# Antibody Fv variants against a Flavobacteriales Rieske domain

The binder covered a surface made mostly of loops, together with a few strand residues, on a Rieske 2Fe-2S domain-containing protein from a Flavobacteriales bacterium. All structures and binding effects described here came from computation rather than experiment.

Target sequence: MKFVNKIEWVQVYLALEAAERRIPLNGSEEVRIGARSFCMTRTPDGIFALGPKCPHQGFRLAGGKCEDGMLVCPLHRFAFDVKTGKGHGMHLDTFPVEIREDGVYVGVEKTVWEW

Starting Fv: VH: QVQLKESGPGLVAPSQSLSITCTVSGFSLTDYLIHWVRQPPGKGLEWLGIIAPLGFERYDSALMSRLSISKDNSKSQVFLKMNSLQSTDTAMYYCASDYYKGGIRIQYWGQGTLVTVSA VL: DVLMTQTPLSLPVSLGDQASISCRSSQILEDEDGDTDLEWYLQKPGQSPKLLIYKVSNRASGVPDRFSGSGSGTDFTLKISGVEAEDLGVYYCFQSFLLPYTFGGGTQLEIK

Computed backbone of the complex, before any changes:
Amino acid sequence: MKFVNKIEWVQVYLALEAAERRIPLNGSEEVRIGARSFCMTRTPDGIFALGPKCPHQGFRLAGGKCEDGMLVCPLHRFAFDVKTGKGHGMHLDTFPVEIREDGVYVGVEKTVWEW
Amino acid sequence: QVQLKESGPGLVAPSQSLSITCTVSGFSLTDYLIHWVRQPPGKGLEWLGIIAPLGFERYDSALMSRLSISKDNSKSQVFLKMNSLQSTDTAMYYCASDYYKGGIRIQYWGQGTLVTVSA
Amino acid sequence: DVLMTQTPLSLPVSLGDQASISCRSSQILEDEDGDTDLEWYLQKPGQSPKLLIYKVSNRASGVPDRFSGSGSGTDFTLKISGVEAEDLGVYYCFQSFLLPYTFGGGTQLEIK
Repeated sequence: MKFVNKIEWVQVYLALEAAERRIPLNGSEEVRIGARSFCMTRTPDGIFALGPKCPHQGFRLAGGKCEDGMLVCPLHRFAFDVKTGKGHGMHLDTFPVEIREDGVYVGVEKTVWEW
Repeated sequence: QVQLKESGPGLVAPSQSLSITCTVSGFSLTDYLIHWVRQPPGKGLEWLGIIAPLGFERYDSALMSRLSISKDNSKSQVFLKMNSLQSTDTAMYYCASDYYKGGIRIQYWGQGTLVTVSA
Repeated sequence: DVLMTQTPLSLPVSLGDQASISCRSSQILEDEDGDTDLEWYLQKPGQSPKLLIYKVSNRASGVPDRFSGSGSGTDFTLKISGVEAEDLGVYYCFQSFLLPYTFGGGTQLEIK
């Protein structure tokens, strides 16, 4: 008997094509599912999910541009790696993204009880 | 001393374009967000859009196809343009500044400029 | 888009009364950290709007302590303890949590 960490997969787009219509190349948008928000980014390397707010002063990141794999905060020039969330000695949460036949999913860690 | 002043055309014919200039002083446009807000006579406030220090802009959903916001940091000017004017665009137009510090605070407002779209 | 609904539309009071203005959002306005980007503005007759409250409950500089904001989730309240003549005008709530930002429809505070 133990508590374990598992990933809950949350659907954020109904299809890859829907994500690509909504997220400009090298752009970003905010998606909210229940009480959780994600800053969804699109780069030539793919679609990535980050926390919604800049660690600096909490300005919401959506609408920021991606330059060389870095999401740039619209308020200031702080930039965060879309894969690691690191930048300027600060850390922005990252979430795994899966492209499935039935949509685009973001993984969120959840603690569950396992027999 | 922070000041904002809107300068607009006053009277405009339907179907024409609106251009309003917001001239600011006492702060740098590289540090402040600028909001545009309008108020039709006798009605409530309507948020139109925002321009951020790095040039990020966002607009009201219903008006976004007709709006653009731009700025010239060196001249301390922000510009609102709206196309295809209708009589329902008659309103007082405000620019307002926001020094973001952990949250939006539209602290300083211009006096507004009335734009009338003649029917 | 987030719809902001204010009640009442008109609030007649006597000087010295407590006034209470309600604002309700169509979506939850707080993030995982509990931060809620909701403001209150007062527009006196013939004037530009003035910021009263930011982040639900923080008074802006120079705003008297008779003004207080509260609420969470979708339900927010502005209270004025001991209404004075200078408090008359139209009060607007404003959500700045999700773009596009939106105002409530306004509440006219007026003397009976």

Residues were numbered sequentially along each chain, and binder residues are marked VH or VL. Each variant was made from and compared with the parent sequence, meaning the best design up to that point.

## 1. VH L54Y

With VH L54Y introduced, the predicted affinity of the binder for the target rose. In CDR-H2, both the leucine and the tyrosine lay against target H76 and R77. An aromatic ring probably offered a better face to the flat imidazole and guanidinium groups of these residues. This variant became the parent sequence.

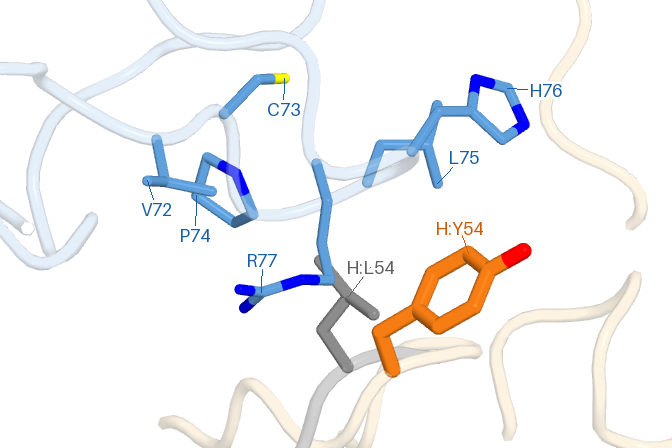
VH L54Y near target H76 and R77, with the old side chain in gray, the new one in orange and target residues in blue. Dashes in these pictures mark polar contacts in a single prediction; the text follows the consensus of the predictions, so the two can differ.

## 2. VL E30S and VL F97Y

In terms of predicted binding, VL E30S with VL F97Y was neither a gain nor a loss. Either residue at VL 30 only grazed target R32. In CDR-L3, VL Y97 kept the contact with target R60 and hydrogen-bonded to target R32, where the phenylalanine had simply rested.

VL D31 gained a salt bridge to target R60, but VL E32 lost its own and left target P52, while VH R58 stopped packing against target G63. These shifts may have canceled out. The parent sequence was kept.

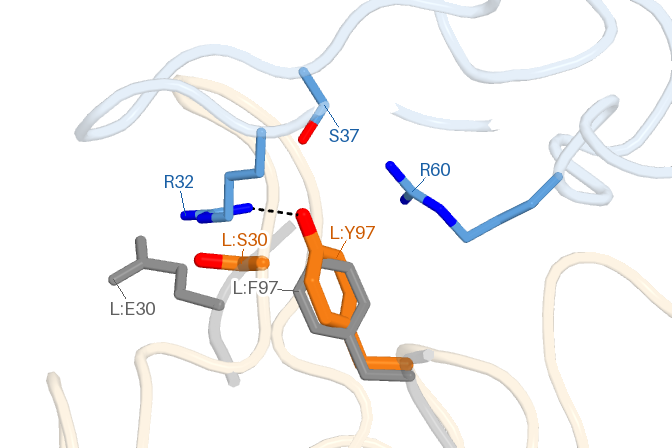
VL F97Y and VL E30S with target R32, S37 and R60.

## 3. VH Y100R

Binding was evaluated for VH Y100R, which was predicted to hurt it severely. The CDR-H3 tyrosine had nestled against target Q57, F59 and L75, whereas the arginine variant could not be placed reliably on the target. A flexible, charged side chain was probably a poor substitute for a ring on this largely nonpolar patch. The mutation was discarded.

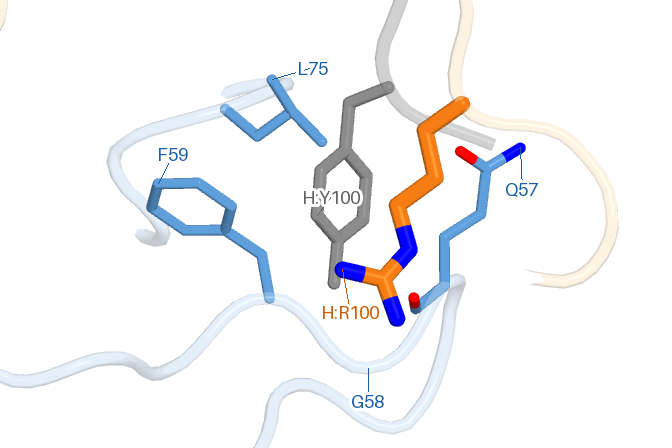
VH Y100R beside target Q57, G58, F59 and L75.

## 4. VH F56L and VH R58V

Carrying VH F56L and VH R58V, the binder formed a far weaker predicted interaction than the parent sequence did. VH F56 had covered target G63 and P74, and VH R58 had lain against that glycine and hydrogen-bonded to its backbone. No dependable binding mode emerged for the variant. The smaller side chains may have left this stretch uncovered, though their effects could not be separated. Neither was retained.

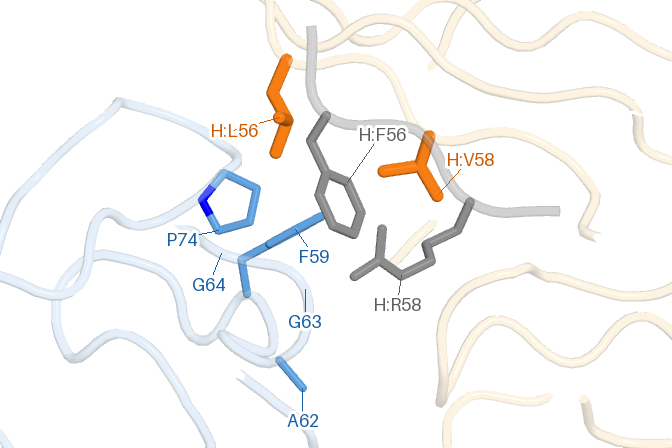
VH F56L and VH R58V near target G63, G64 and P74.

## 5. VH L33Y and VL D33K

With VH L33Y and VL D33K introduced, predicted affinity fell sharply. VH L33 in CDR-H1 had touched target L75, and VL D33 in CDR-L1 had formed a salt bridge with target K53. The variant's position on the target was uncertain. The tyrosine could have crowded the leucine contact, the lysine could have repelled target K53, or both. The parent sequence stayed.

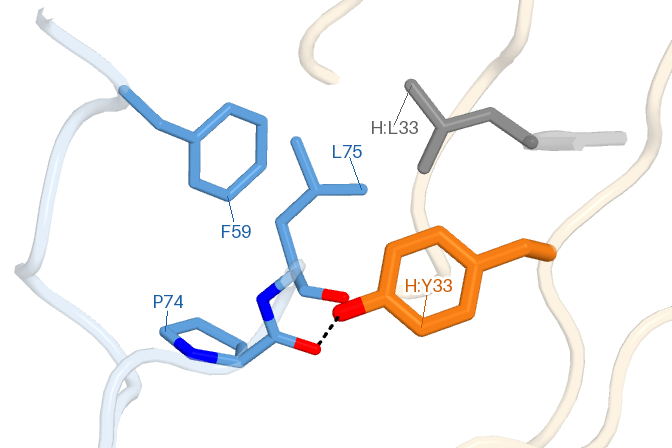
VH L33Y next to target F59, P74 and L75.

## 6. VH Y54H and VL F97W

For predicted binding, VH Y54H with VL F97W was a long step backward. The original rings had met target H76 and R77 (VH Y54) and target R32 and R60 (VL F97), and the variant yielded no trustworthy complex. Both replacements were aromatic, which suggested that ring size or polarity also mattered at one or both sites. Both were dropped.

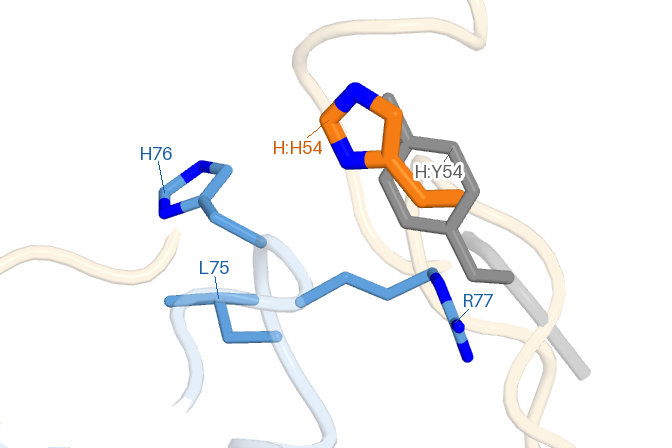
VH Y54H with target L75, H76 and R77.

## 7. VH R58F and VH I106L

Binding was evaluated for VH R58F with VH I106L, which together were predicted to help it. VH F58 gave up the arginine's backbone hydrogen bond but still lay against target G63, whose exposed backbone could suit a flat ring. VH 106 in CDR-H3 made no consistent target contact before or after.

VL I28 now touched target R32 and VL L98 reached target E30, while VL E32 left target P52 and VL F97 left target R32. Neither mutation could be credited alone, and both entered the parent sequence.

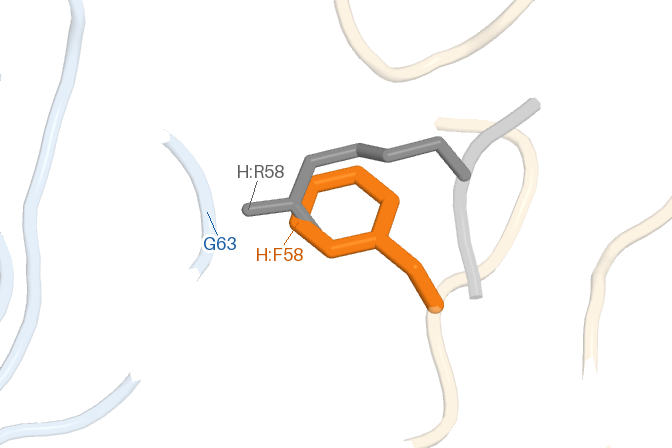
VH R58F beside target G63.

## 8. VH F56Y and VL F97S

Carrying VH F56Y and VL F97S, the binder was expected to hold the target much more weakly. VH Y56 stayed on target P74, shifted its packing from target G63 to G64, and hydrogen-bonded to the backbone of target G63 and K65. VL S97 hydrogen-bonded to target R32 but lost the ring's contact with target R60. The new hydrogen bonds apparently did not make up for the altered packing, and the variant was set aside.

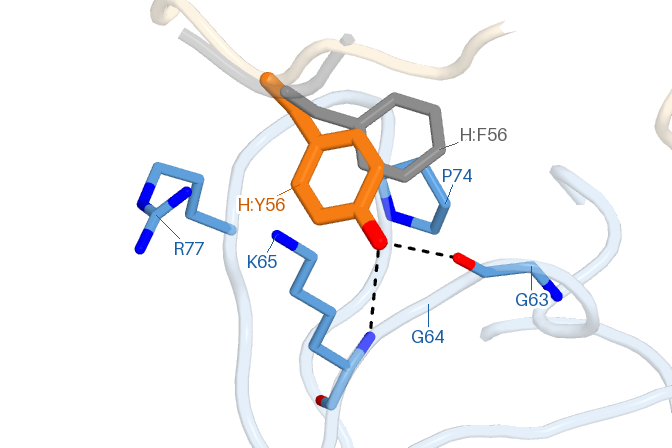
VH F56Y among target G63, G64, K65 and P74.

## 9. VL D35Y and VL L98V

With VL D35Y and VL L98V introduced, computed affinity dropped steeply. VL L98 had rested against target E30, whereas the shorter valine only brushed target E30 and R60. Neither residue at VL 35 in CDR-L1 engaged the target consistently. These contacts hardly explained so large a loss, and an indirect effect on loop shape was possible. The parent sequence was unchanged.

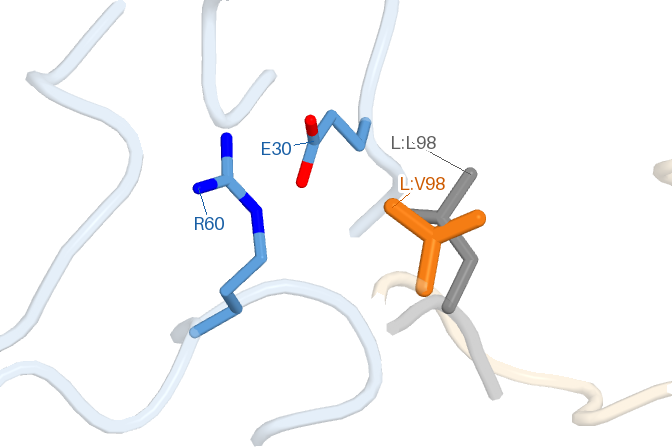
VL L98V near target E30 and R60.

## 10. VH F56V and VH Y100F

In terms of modelled binding, VH F56V with VH Y100F was a major setback. VH V56 kept target P74 but lost G63, and VH F58 now also touched target P74. VH F100 lay against target G58, F59 and L75 but lacked the tyrosine's hydrogen bond to the glycine backbone. Losing the ring at VH 56, the hydroxyl at VH 100, or both could have been responsible. Neither mutation was kept.

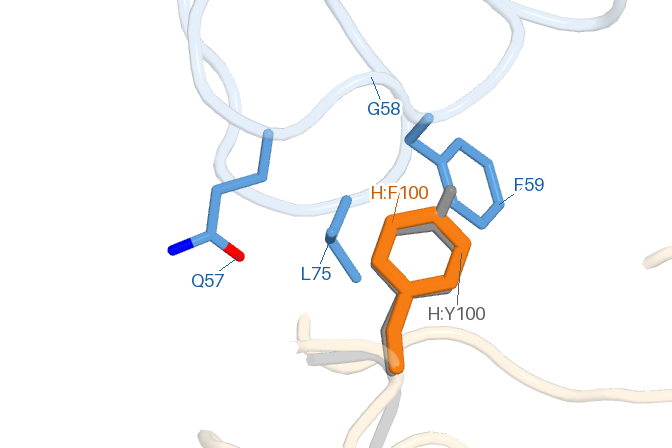
VH Y100F with target Q57, G58, F59 and L75.

## 11. VH Y54L and VL F97L

Binding was evaluated for VH Y54L with VL F97L, which were predicted to weaken it greatly. VH L54 touched target L75 as well as H76 and R77, and VL L97 still met target R60. VH F56 moved from target G63 to G64 and V72, VH F58 reached target P74, and VL I28 left target R32.

Contact with the same residues was apparently no substitute for aromatic faces. This agreed with variant 1 for VH 54, although the share due to VL F97L was unknown. The parent sequence stood.

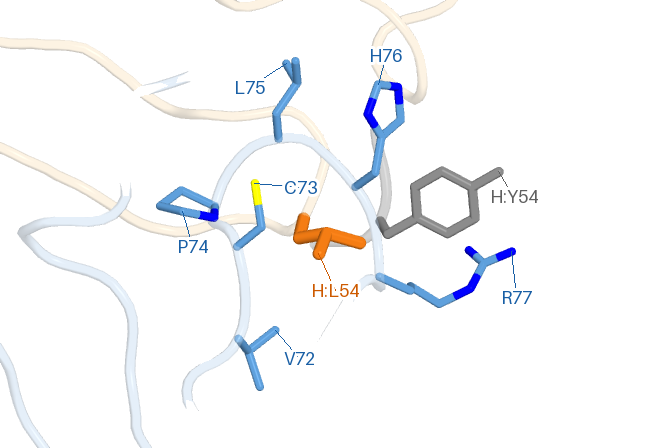
VH Y54L beside target L75, H76 and R77.

## 12. VH F56V and VL D31L

Carrying VH F56V and VL D31L, the binder formed a much weaker computed interaction. The mutations removed the ring over target G63 and P74 and the carboxylate that had paired with target K53, and no reliable arrangement of the complex was found. VH F56V had also been part of variant 10, so the loss could not be pinned on the salt bridge. Both were discarded.

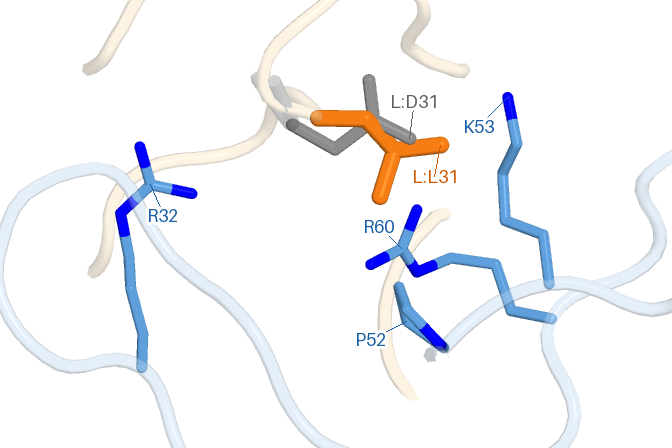
VL D31L near target P52, K53 and R60, with the variant laid onto the earlier design's pose.

## 13. VH I104L and VL F97Y

With VH I104L and VL F97Y introduced, predicted affinity increased. VL Y97 kept the ring against target R60 and added a hydrogen bond to it. VH 104 in CDR-H3 had no lasting target contact in either form, but nearby VH Y100 gained a hydrogen bond to the backbone of target F59.

VL F97Y had brought no net gain in variant 2, where it accompanied VL E30S and hydrogen-bonded to target R32. Its value may therefore have depended on context, or VH I104L may have helped indirectly. Both mutations joined the parent sequence.

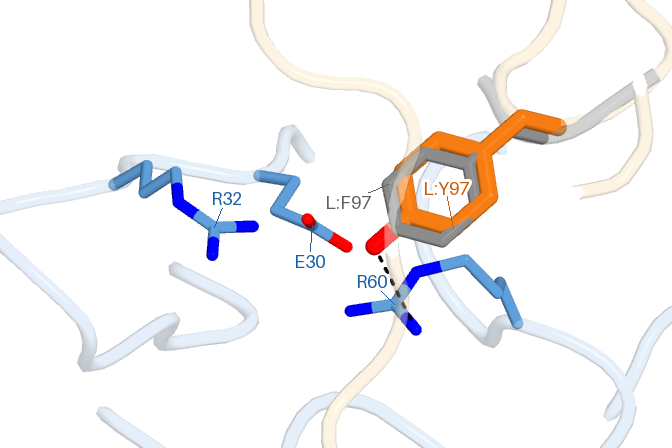
VL F97Y with target E30, R32 and R60.

## 14. VH A52P and VL D31S

For predicted binding, VH A52P with VL D31S was a large step backward. VH A52 had only skimmed target P74 and L75, while VL D31 had formed a salt bridge with target K53. The variant could not be positioned with confidence. A proline directly before VH P53 may have distorted CDR-H2, and serine could not supply the aspartate's charge. Neither was carried forward.

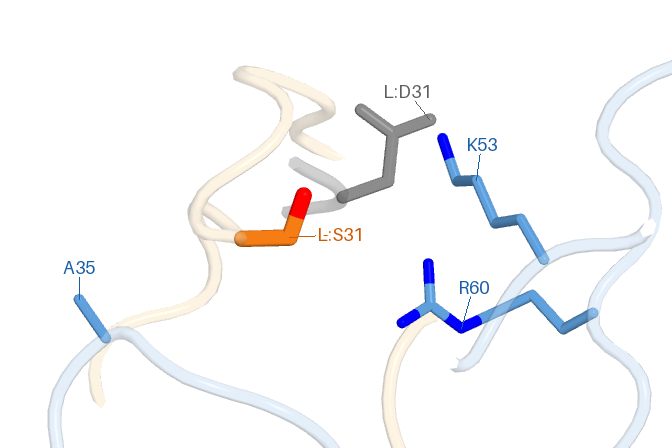
VL D31S near target A35, K53 and R60.

## 15. VH P53I and VH K101R

Binding was evaluated for VH P53I with VH K101R, which were expected to harm it badly. VH P53 had sat against target L75, a contact the isoleucine did not maintain. VH R101 touched target Q57 as the lysine had, but neighboring VH Y100 lost both target Q57 and its hydrogen bond to the backbone of target G58. Either CDR-H2 or CDR-H3 may have been unsettled, and the parent sequence was retained.

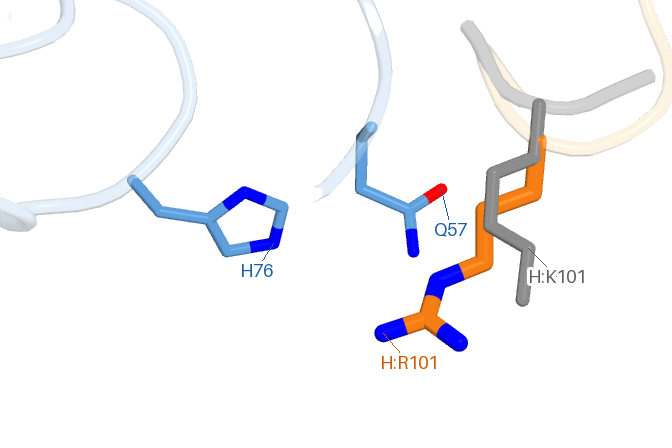
VH K101R with target Q57 and H76.

## 16. VL Y97I

Carrying VL Y97I, the binder formed a weaker predicted interaction than the parent sequence did. The isoleucine still touched target R60 but could not hydrogen-bond to it. VL I28 exchanged its packing against target R32 for a backbone hydrogen bond. This single mutation suggested that the tyrosine's ring, hydroxyl or both suited the arginine better than an aliphatic group did. The tyrosine stayed.

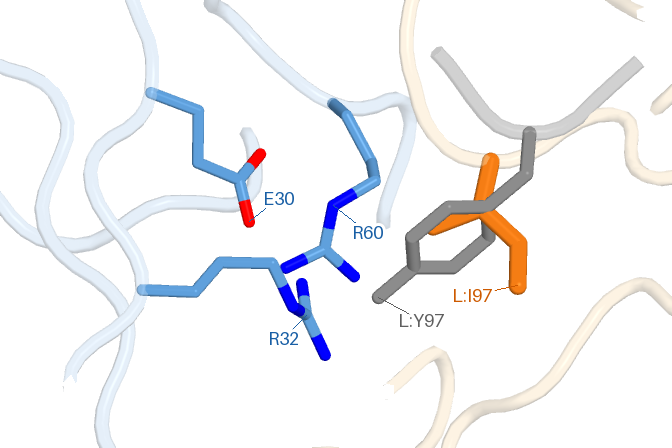
VL Y97I beside target E30, R32 and R60.

## 17. VH Y54V and VL D33K

With VH Y54V and VL D33K introduced, predicted affinity fell a long way. VH V54 touched target P74, H76 and R77, but VL K33 made no stable contact where the aspartate had paired with target K53. VH L33 left target L75, VH Y100 left target Q57, and VH F56 moved from target G63 to V72. The smaller side chain and reversed charge may both have disturbed the fit. Neither was adopted.

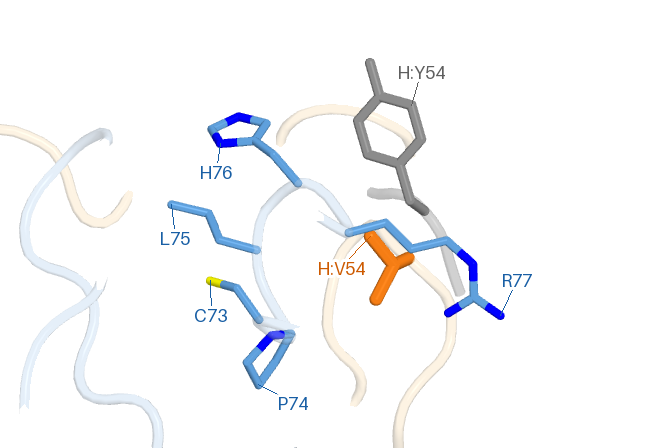
VH Y54V near target P74, H76 and R77.

## The resulting design

Variant 13 was the best overall, differing from the start by VH L54Y, VH R58F, VH I104L, VH I106L and VL F97Y. It was predicted to bind far better than the starting Fv, with moderate confidence in the modelled interface.

Final Fv: VH: QVQLKESGPGLVAPSQSLSITCTVSGFSLTDYLIHWVRQPPGKGLEWLGIIAPYGFEFYDSALMSRLSISKDNSKSQVFLKMNSLQSTDTAMYYCASDYYKGGLRLQYWGQGTLVTVSA VL: DVLMTQTPLSLPVSLGDQASISCRSSQILEDEDGDTDLEWYLQKPGQSPKLLIYKVSNRASGVPDRFSGSGSGTDFTLKISGVEAEDLGVYYCFQSYLLPYTFGGGTQLEIK

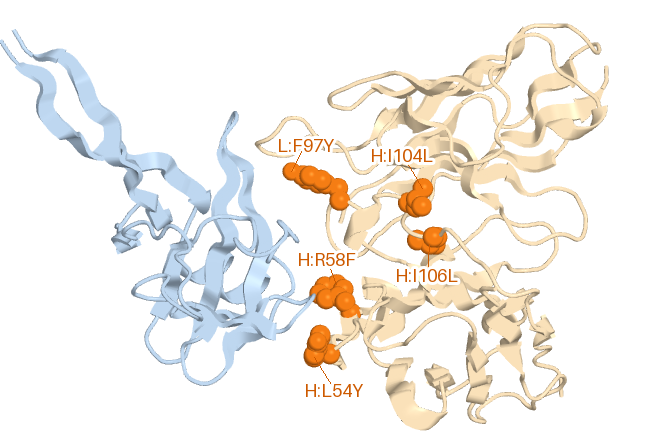
The final complex, with the target in pale blue, the binder in pale orange and side chains that differ from the start as orange spheres.

## What the predictions favored

The predictions favored aromatic side chains against the target's loops. Single mutations supported tyrosine over leucine at VH 54 (facing target H76 and R77), over arginine at VH 100 (on target Q57, F59 and L75), and over isoleucine at VL 97 (against target R60). VH Y100 also hydrogen-bonded to the backbone of target G58 and F59.

The remaining preferences rested on combined mutations and were less certain. Phenylalanines at VH 56 and VH 58 covered target G63, with VH F56 also on target P74, while VH L33 and VH P53 gave nonpolar contact with target L75. The target's basic residues were matched by acids, with VL D31 and VL D33 at target K53 and VL E32 at target R60.

The changes to avoid, judging by the variants that carried them, were replacing the rings with small or aliphatic side chains, putting arginine at VH 100, and removing or reversing the charges facing target K53. Extra hydrogen bonds alone did not ensure better predicted binding, and the favored design combined them with aromatic packing.